Substitutions in a minibinder against a bacterial hydrogenase maturation protease

The site on this bacterial hydrogenase maturation protease posed a mixed chemical problem. Its helices and loops presented leucines, alanines and other nonpolar residues alongside acidic side chains and an arginine, so a binder had to cover a greasy surface while accommodating the neighbouring charges.

Target sequence: MAMGDTLILGLGNPLRGDDGLGPAVVEWLRRQGLPPGTVVIDGGTGGLDLVLTMMGYRRVLIVDAAELGRAPGAWACFRPDLARVETMEAAFSMHQAGLAEALALGAALRVLPEEVVIFGVQPAQTGWAPGLSAEVQAVVPVVGQEILRTLASSPQVGGRDRYETGSEYGEDSDHR

The starting design was a 64-residue minibinder with three helices: MRRRRYSFDEYREMFFEFIEKLIEKNPSLSNLIHKLEESEDVLDRLVERFQELMEEEEERRRRR

Structure prediction before any mutation:
Amino acid sequence: MAMGDTLILGLGNPLRGDDGLGPAVVEWLRRQGLPPGTVVIDGGTGGLDLVLTMMGYRRVLIVDAAELGRAPGAWACFRPDLARVETMEAAFSMHQAGLAEALALGAALRVLPEEVVIFGVQPAQTGWAPGLSAEVQAVVPVVGQEILRTLASSPQVGGRDRYETGSEYGEDSDHR
Amino acid sequence: MRRRRYSFDEYREMFFEFIEKLIEKNPSLSNLIHKLEESEDVLDRLVERFQELMEEEEERRRRR
């Protein structure tokens, strides 16, 4: 029995600068009208309990800071290959090391959602100070809108290429 | 109602052997065992899921 169709997970520590972007996107999304069957959760800094959190959903959309090698506020949307998650560690350059472990374990136990989509945002700084940089703050609604767009459309099958842009609309194109 | 083939402690041992093999394939997961041991509640729930997986695989092989 599913709790809902789609889980949206925002990850990160809001006391560490731009590592708070996941919680910020969660808060932004909670102010929107979401489709039935959509659950939005602040997942904290992650951990193996995320495996339990993700079970039972068809789809999970994850928001986290990621080292993309790009300017602060750049973002990318990608779908990891779940059949190879446990062997493709380099495909995850996320700030939450626990996320990669949770995805690898969940895939090995065959309990992950059928679809996993990751929205990674390049931070400017993650030192111990609450508050997002101006660059990252500006992309919170951009990433949130892309998540809403993803909820409204069918996921692209085999669309794992474009780690930096997902479906070509994510990187620095701002088509709001 | 189905009876277990192994005790829960035996499934836990099998689960950790499974985890060790996962780490062998992906050494960046080397801290996984320590993290599992830090939260008994999470560990027990994951062992239960592992047990279910193992029982489903065995039933599939035997032809129910």

All structures and outcomes below were computed rather than measured, and remain unverified predictions. Each step altered the binder and was compared with the current lead, initially the starting design.

Step 1. F18->K replaced a helix 1 phenylalanine that lay against target A108 and L109. In terms of binding the target, it presumably made the binder inferior to the current lead. No reliable pose emerged. A charged amine was probably a poor substitute for a ring covering two nonpolar residues.

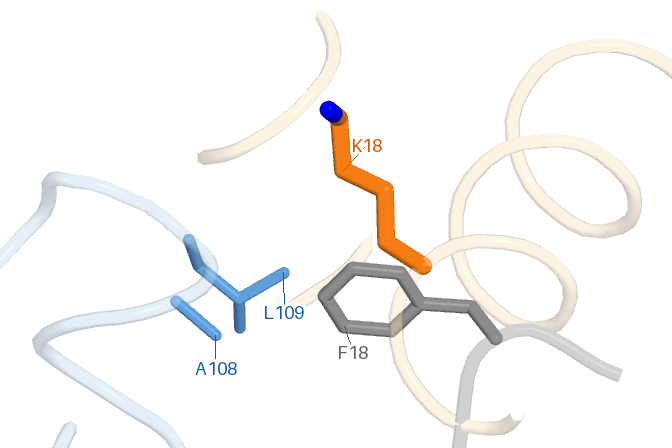
F18->K near target A108 and L109, with the old side chain gray, the new one orange and target residues blue. Here and below, any dashes link polar atoms that lie close in one sampled model; the description keeps to bonds found in a majority of the models.

Step 2. L53->V shortened a helix 3 leucine that touched target L109 and R110. Against the current lead, the variant was at a predicted disadvantage in binding. Its placement was uncertain, but valine may have been too short to reach these residues, and it also favors helices less than leucine does.

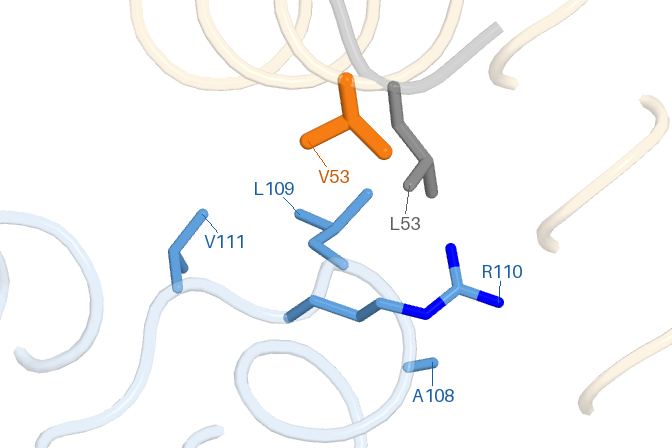
L53->V with target A108, L109, R110 and V111.

Step 3. L29->Q/L46->Q changed a loop leucine resting on target E101 and A104 and a helix 3 leucine resting on target V51 and L52. Under this pair, predicted affinity went down, and no dependable complex was obtained. Polar amides were likely costly to bury there, although either substitution could have been responsible.

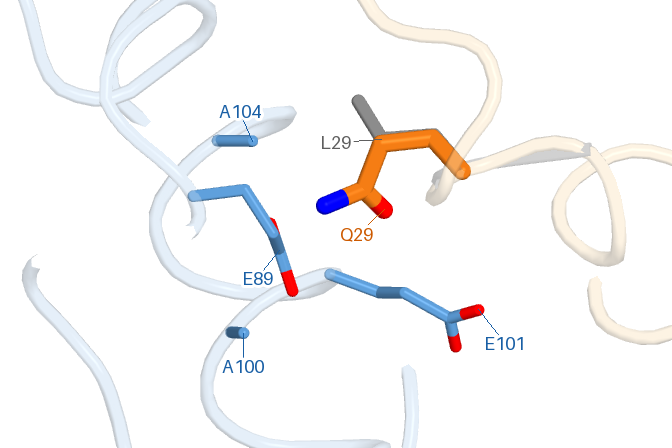
L29->Q, overlaid on the earlier design's pose, with target E89, A100, E101 and A104.

Step 4. R49->W replaced a helix 3 arginine that contacted target M55. Following this substitution, the binder was expected to bind much more weakly. The model could not place it with confidence. The broad, rigid indole may not have fitted where a flexible arginine had.

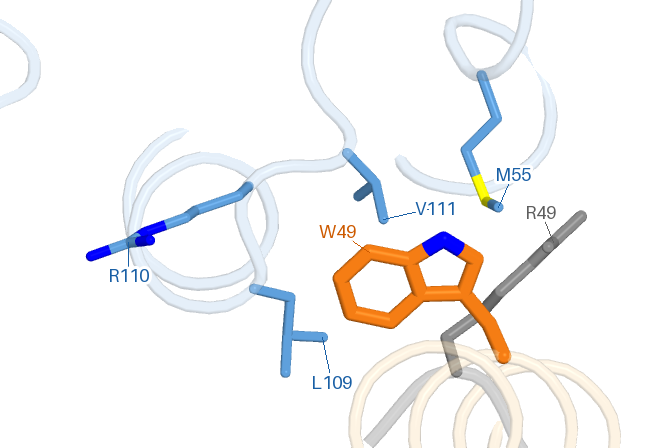
R49->W with target M55, L109, R110 and V111.

Step 5. L46->I exchanged the leucine on target V51 and L52 for its isomer. For target binding, this presumably left the variant inferior to the current lead, and its pose was unresolved. Since size and hydrophobicity were essentially preserved, the position appeared sensitive to shape, perhaps to branching next to the backbone.

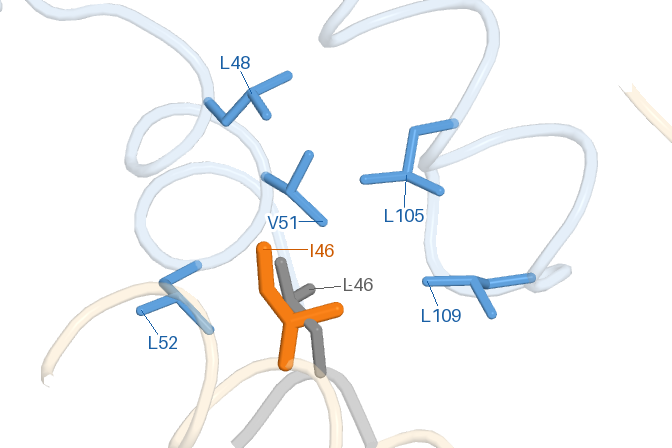
L46->I with target L48, V51, L52, L105 and L109.

Step 6. F50->M/E57->R altered two helix 3 residues, a phenylalanine against target L109 and a glutamate in a salt bridge with target R110. The computed binding comparison favored the current lead by a wide margin, with no trustworthy pose for the variant. Losing the ring and setting a positive charge opposite R110 were both plausible causes, but were not tested separately.

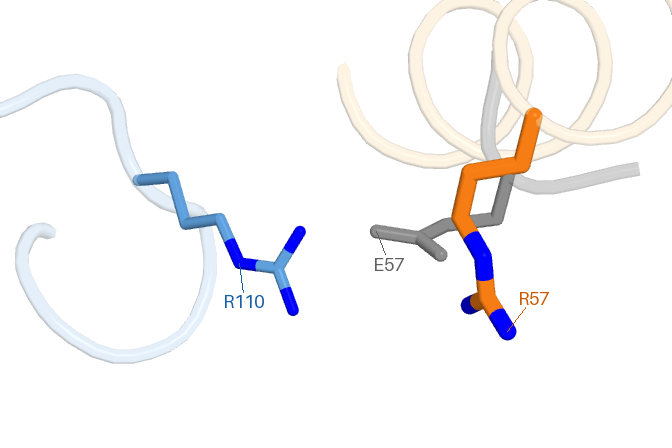
E57->R, overlaid on the earlier design's pose, with target R110.

Step 7. L36->D put an acid in place of a helix 2 leucine that met target L48. Under this substitution, modelled affinity fell sharply, and no binding mode could be assigned. A carboxylate facing leucine would probably have shed water without gaining a polar partner.

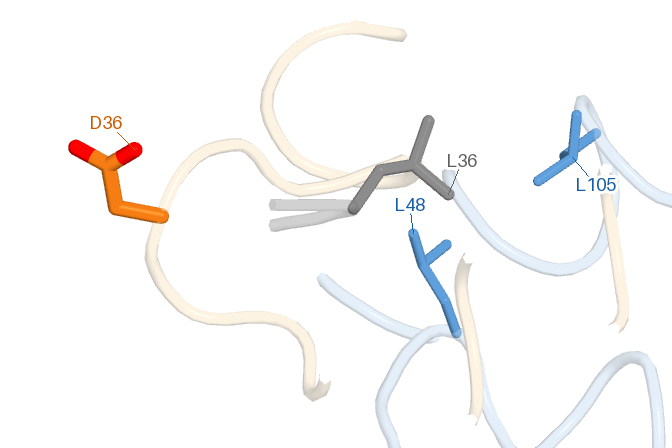
L36->D, overlaid on the earlier design's pose, with target L48 and L105.

Step 8. L22->V trimmed a helix 1 leucine that contacted target L105 and A108. Afterwards, the binder was predicted to bind far more weakly, and it lacked a well-defined pose. Nonpolar character alone was evidently insufficient, and leucine's reach may have been needed to fill the space.

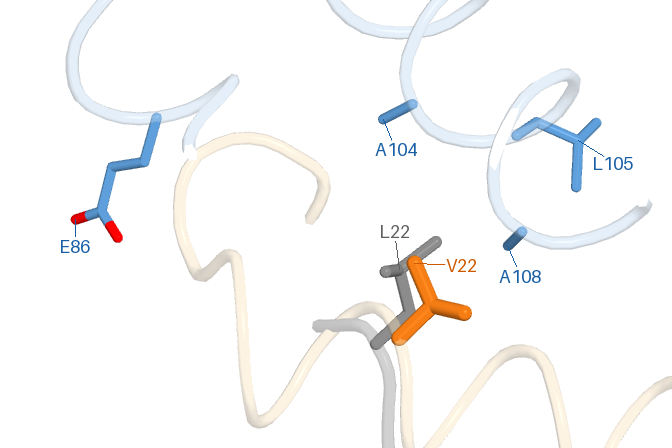
L22->V with target E86, A104, L105 and A108.

Step 9. F18->Y/V42->I added a hydroxyl to the ring on target A108 and L109, and enlarged a helix 3 valine touching target L48, D49 and L52. As a binder, the variant was presumably inferior to the current lead. Crowding or a buried hydroxyl was possible, but without a reliable pose the cause stayed open. The starting design remained the current lead.

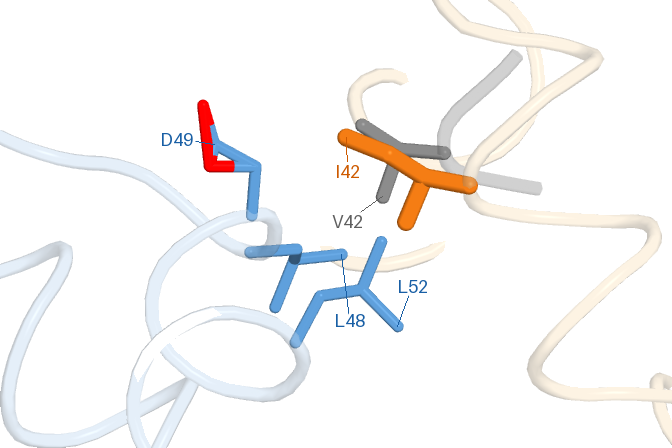
V42->I with target L48, D49 and L52.

Step 10. L32->M replaced a helix 2 leucine lying against target L48 and E101. Set against the current lead, the variant had the advantage in predicted binding and was carried forward. M32 kept both contacts and also reached target L105, probably because its unbranched chain was longer and more flexible. Binder F15 and L46 gained contact with L105 too, while F15 left target L109 and binder S28 stopped packing against target E89.

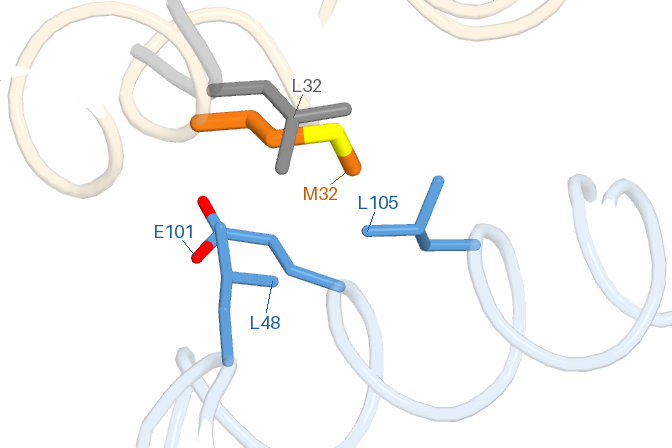
L32->M with target L48, E101 and L105.

Step 11. L53->Y placed an aromatic ring where leucine had touched target L109 and R110. With it, predicted affinity went up, and the variant became the current lead. Y53 had the same partners, but may have covered more of L109 and the arginine side chain. Together with the valine result, this suggested that the position favored a larger residue.

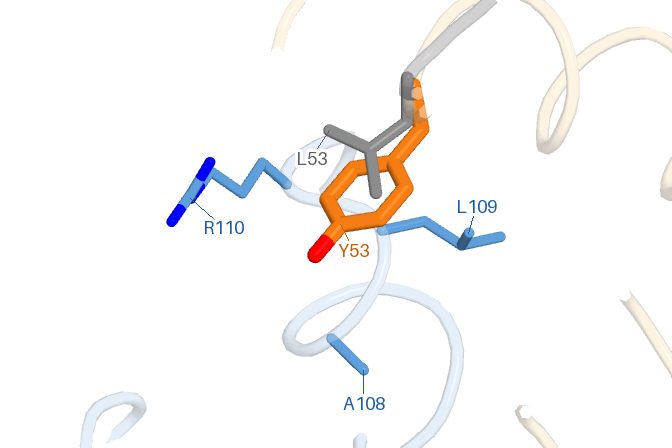
L53->Y with target A108, L109 and R110.

Step 12. K21->E/L29->F changed a helix 1 lysine with no persistent target contact and the loop leucine on target E101 and A104. Following this pair, the binder was expected to bind more strongly, and both substitutions were kept. F29 extended to target A100, binder K25 picked up target E86, and E21 stayed off the interface. Wider nonpolar coverage by the ring was a possible reason, though its contribution was not isolated.

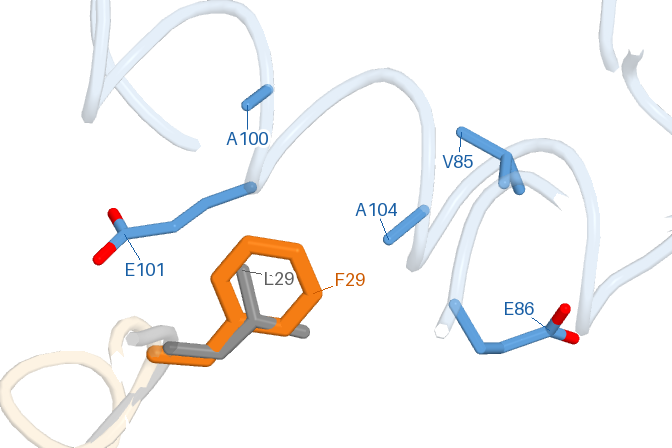
L29->F with target V85, E86, A100, E101 and A104.

Step 13. V42->T/R49->V replaced the valine, by then touching only target D49, and the arginine on target M55. In terms of binding, the pair presumably made the variant superior to the current lead, which it replaced. T42 stayed against D49, while V49 contacted target M55, L109 and V111. A compact hydrophobe may have fitted where tryptophan had not, and threonine may have suited its acidic neighbour, but the two effects could not be separated.

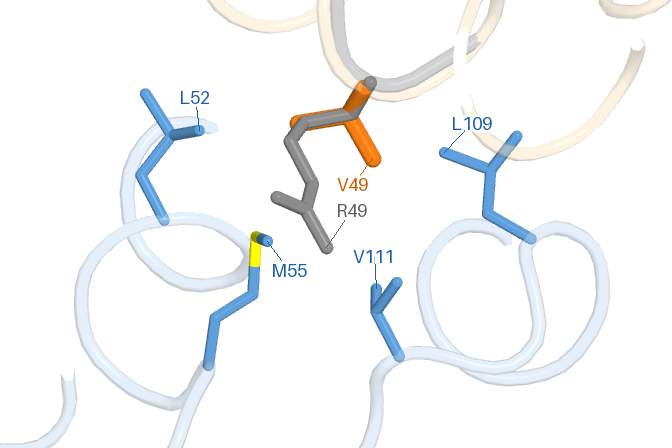
R49->V with target L52, M55, L109 and V111.

Step 14. K25->E/F29->L changed a helix 1 lysine that grazed target E86 and the phenylalanine on target A100, E101 and A104. Predicted binding was roughly tied with that of the current lead, which was retained. E25 made no lasting contact, and L29 lost A100. Unless the substitutions offset each other, the ring was not essential, which tempered the explanation for step 12.

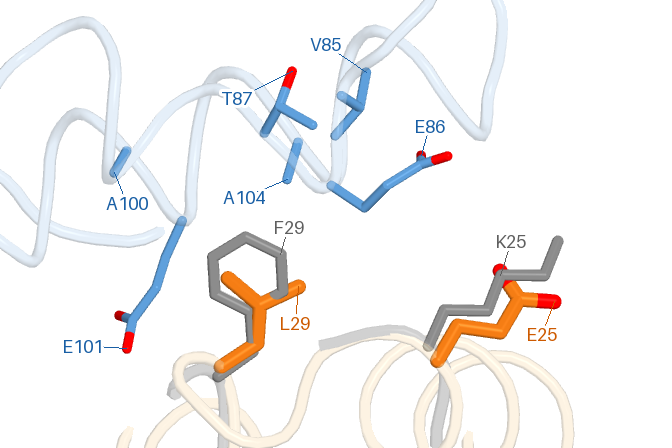
F29->L and K25->E with target V85, E86, T87, A100, E101 and A104.

Step 15. N26->H/F50->Y replaced a loop asparagine that brushed target E86, T87, M88 and E89, and the phenylalanine on target L109. Under this pair, computed affinity held about steady, so neither was adopted. H26 settled against target V85 and E86 without evident net benefit. Y50 kept L109, suggesting that either ring could serve there.

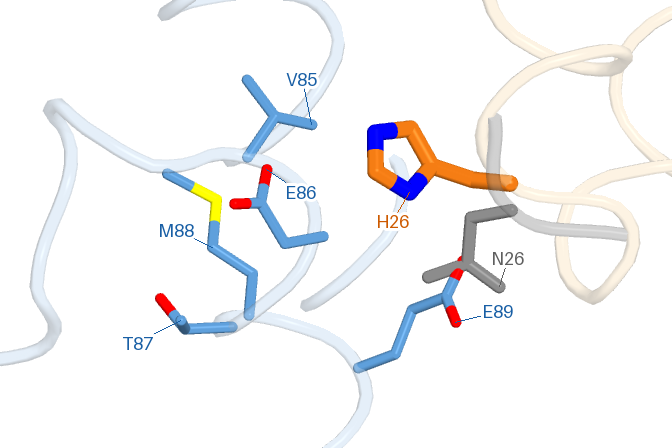
N26->H with target V85, E86, T87, M88 and E89.

Step 16. M32->L/E57->L changed the methionine on target L48 and E101 and the glutamate paired with target R110. After these substitutions, the binder was predicted to bind more weakly, and the current lead stood. L32 kept both partners, but L57 only skimmed R110. Binder I19 lost target L105, and binder T42 gained target L48. Losing the salt bridge and reversing the gain of step 10 could each have contributed.

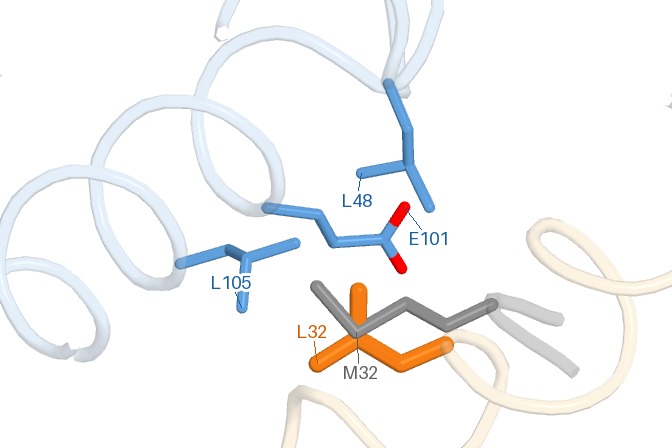
M32->L with target L48, E101 and L105.

The best design overall came from step 13 and carried K21->E/L29->F/L32->M/V42->T/R49->V/L53->Y. Its modelled interface was well defined, and its predicted binding was far better than that of the starting design.

Final sequence: MRRRRYSFDEYREMFFEFIEELIEKNPSFSNMIHKLEESEDTLDRLVEVFQEYMEEEEERRRRR

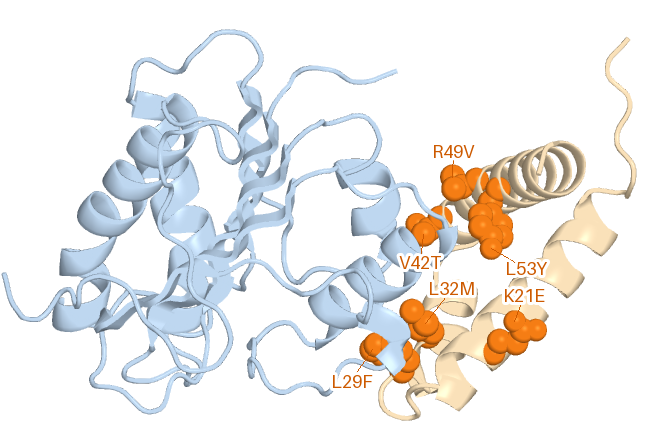
The final complex, with the target pale blue, the binder pale orange and side chains that differ from the start as orange spheres.

The predictions favored closely fitted nonpolar side chains over the target's leucine-rich surface. Binder F15, F18, I19 and L22 covered target L105, A108 and L109, while binder M32, L36 and L46 covered target L48, V51 and L52. Leucine was preferred to valine at 22 and to isoleucine at 46, and methionine to leucine at 32. Tyrosine was favored at 53, beside target L109 and R110. Paired substitutions gave less certain support for a compact hydrophobe at 49, a ring at 50, and phenylalanine or leucine at 29. The best design also retained salt bridges from binder K35 to target E101 and from binder E57 to target R110, though neither was tested alone. The predictions argued against charges at binder positions 18 and 36, shortening at 22 and 53, and tryptophan at 49.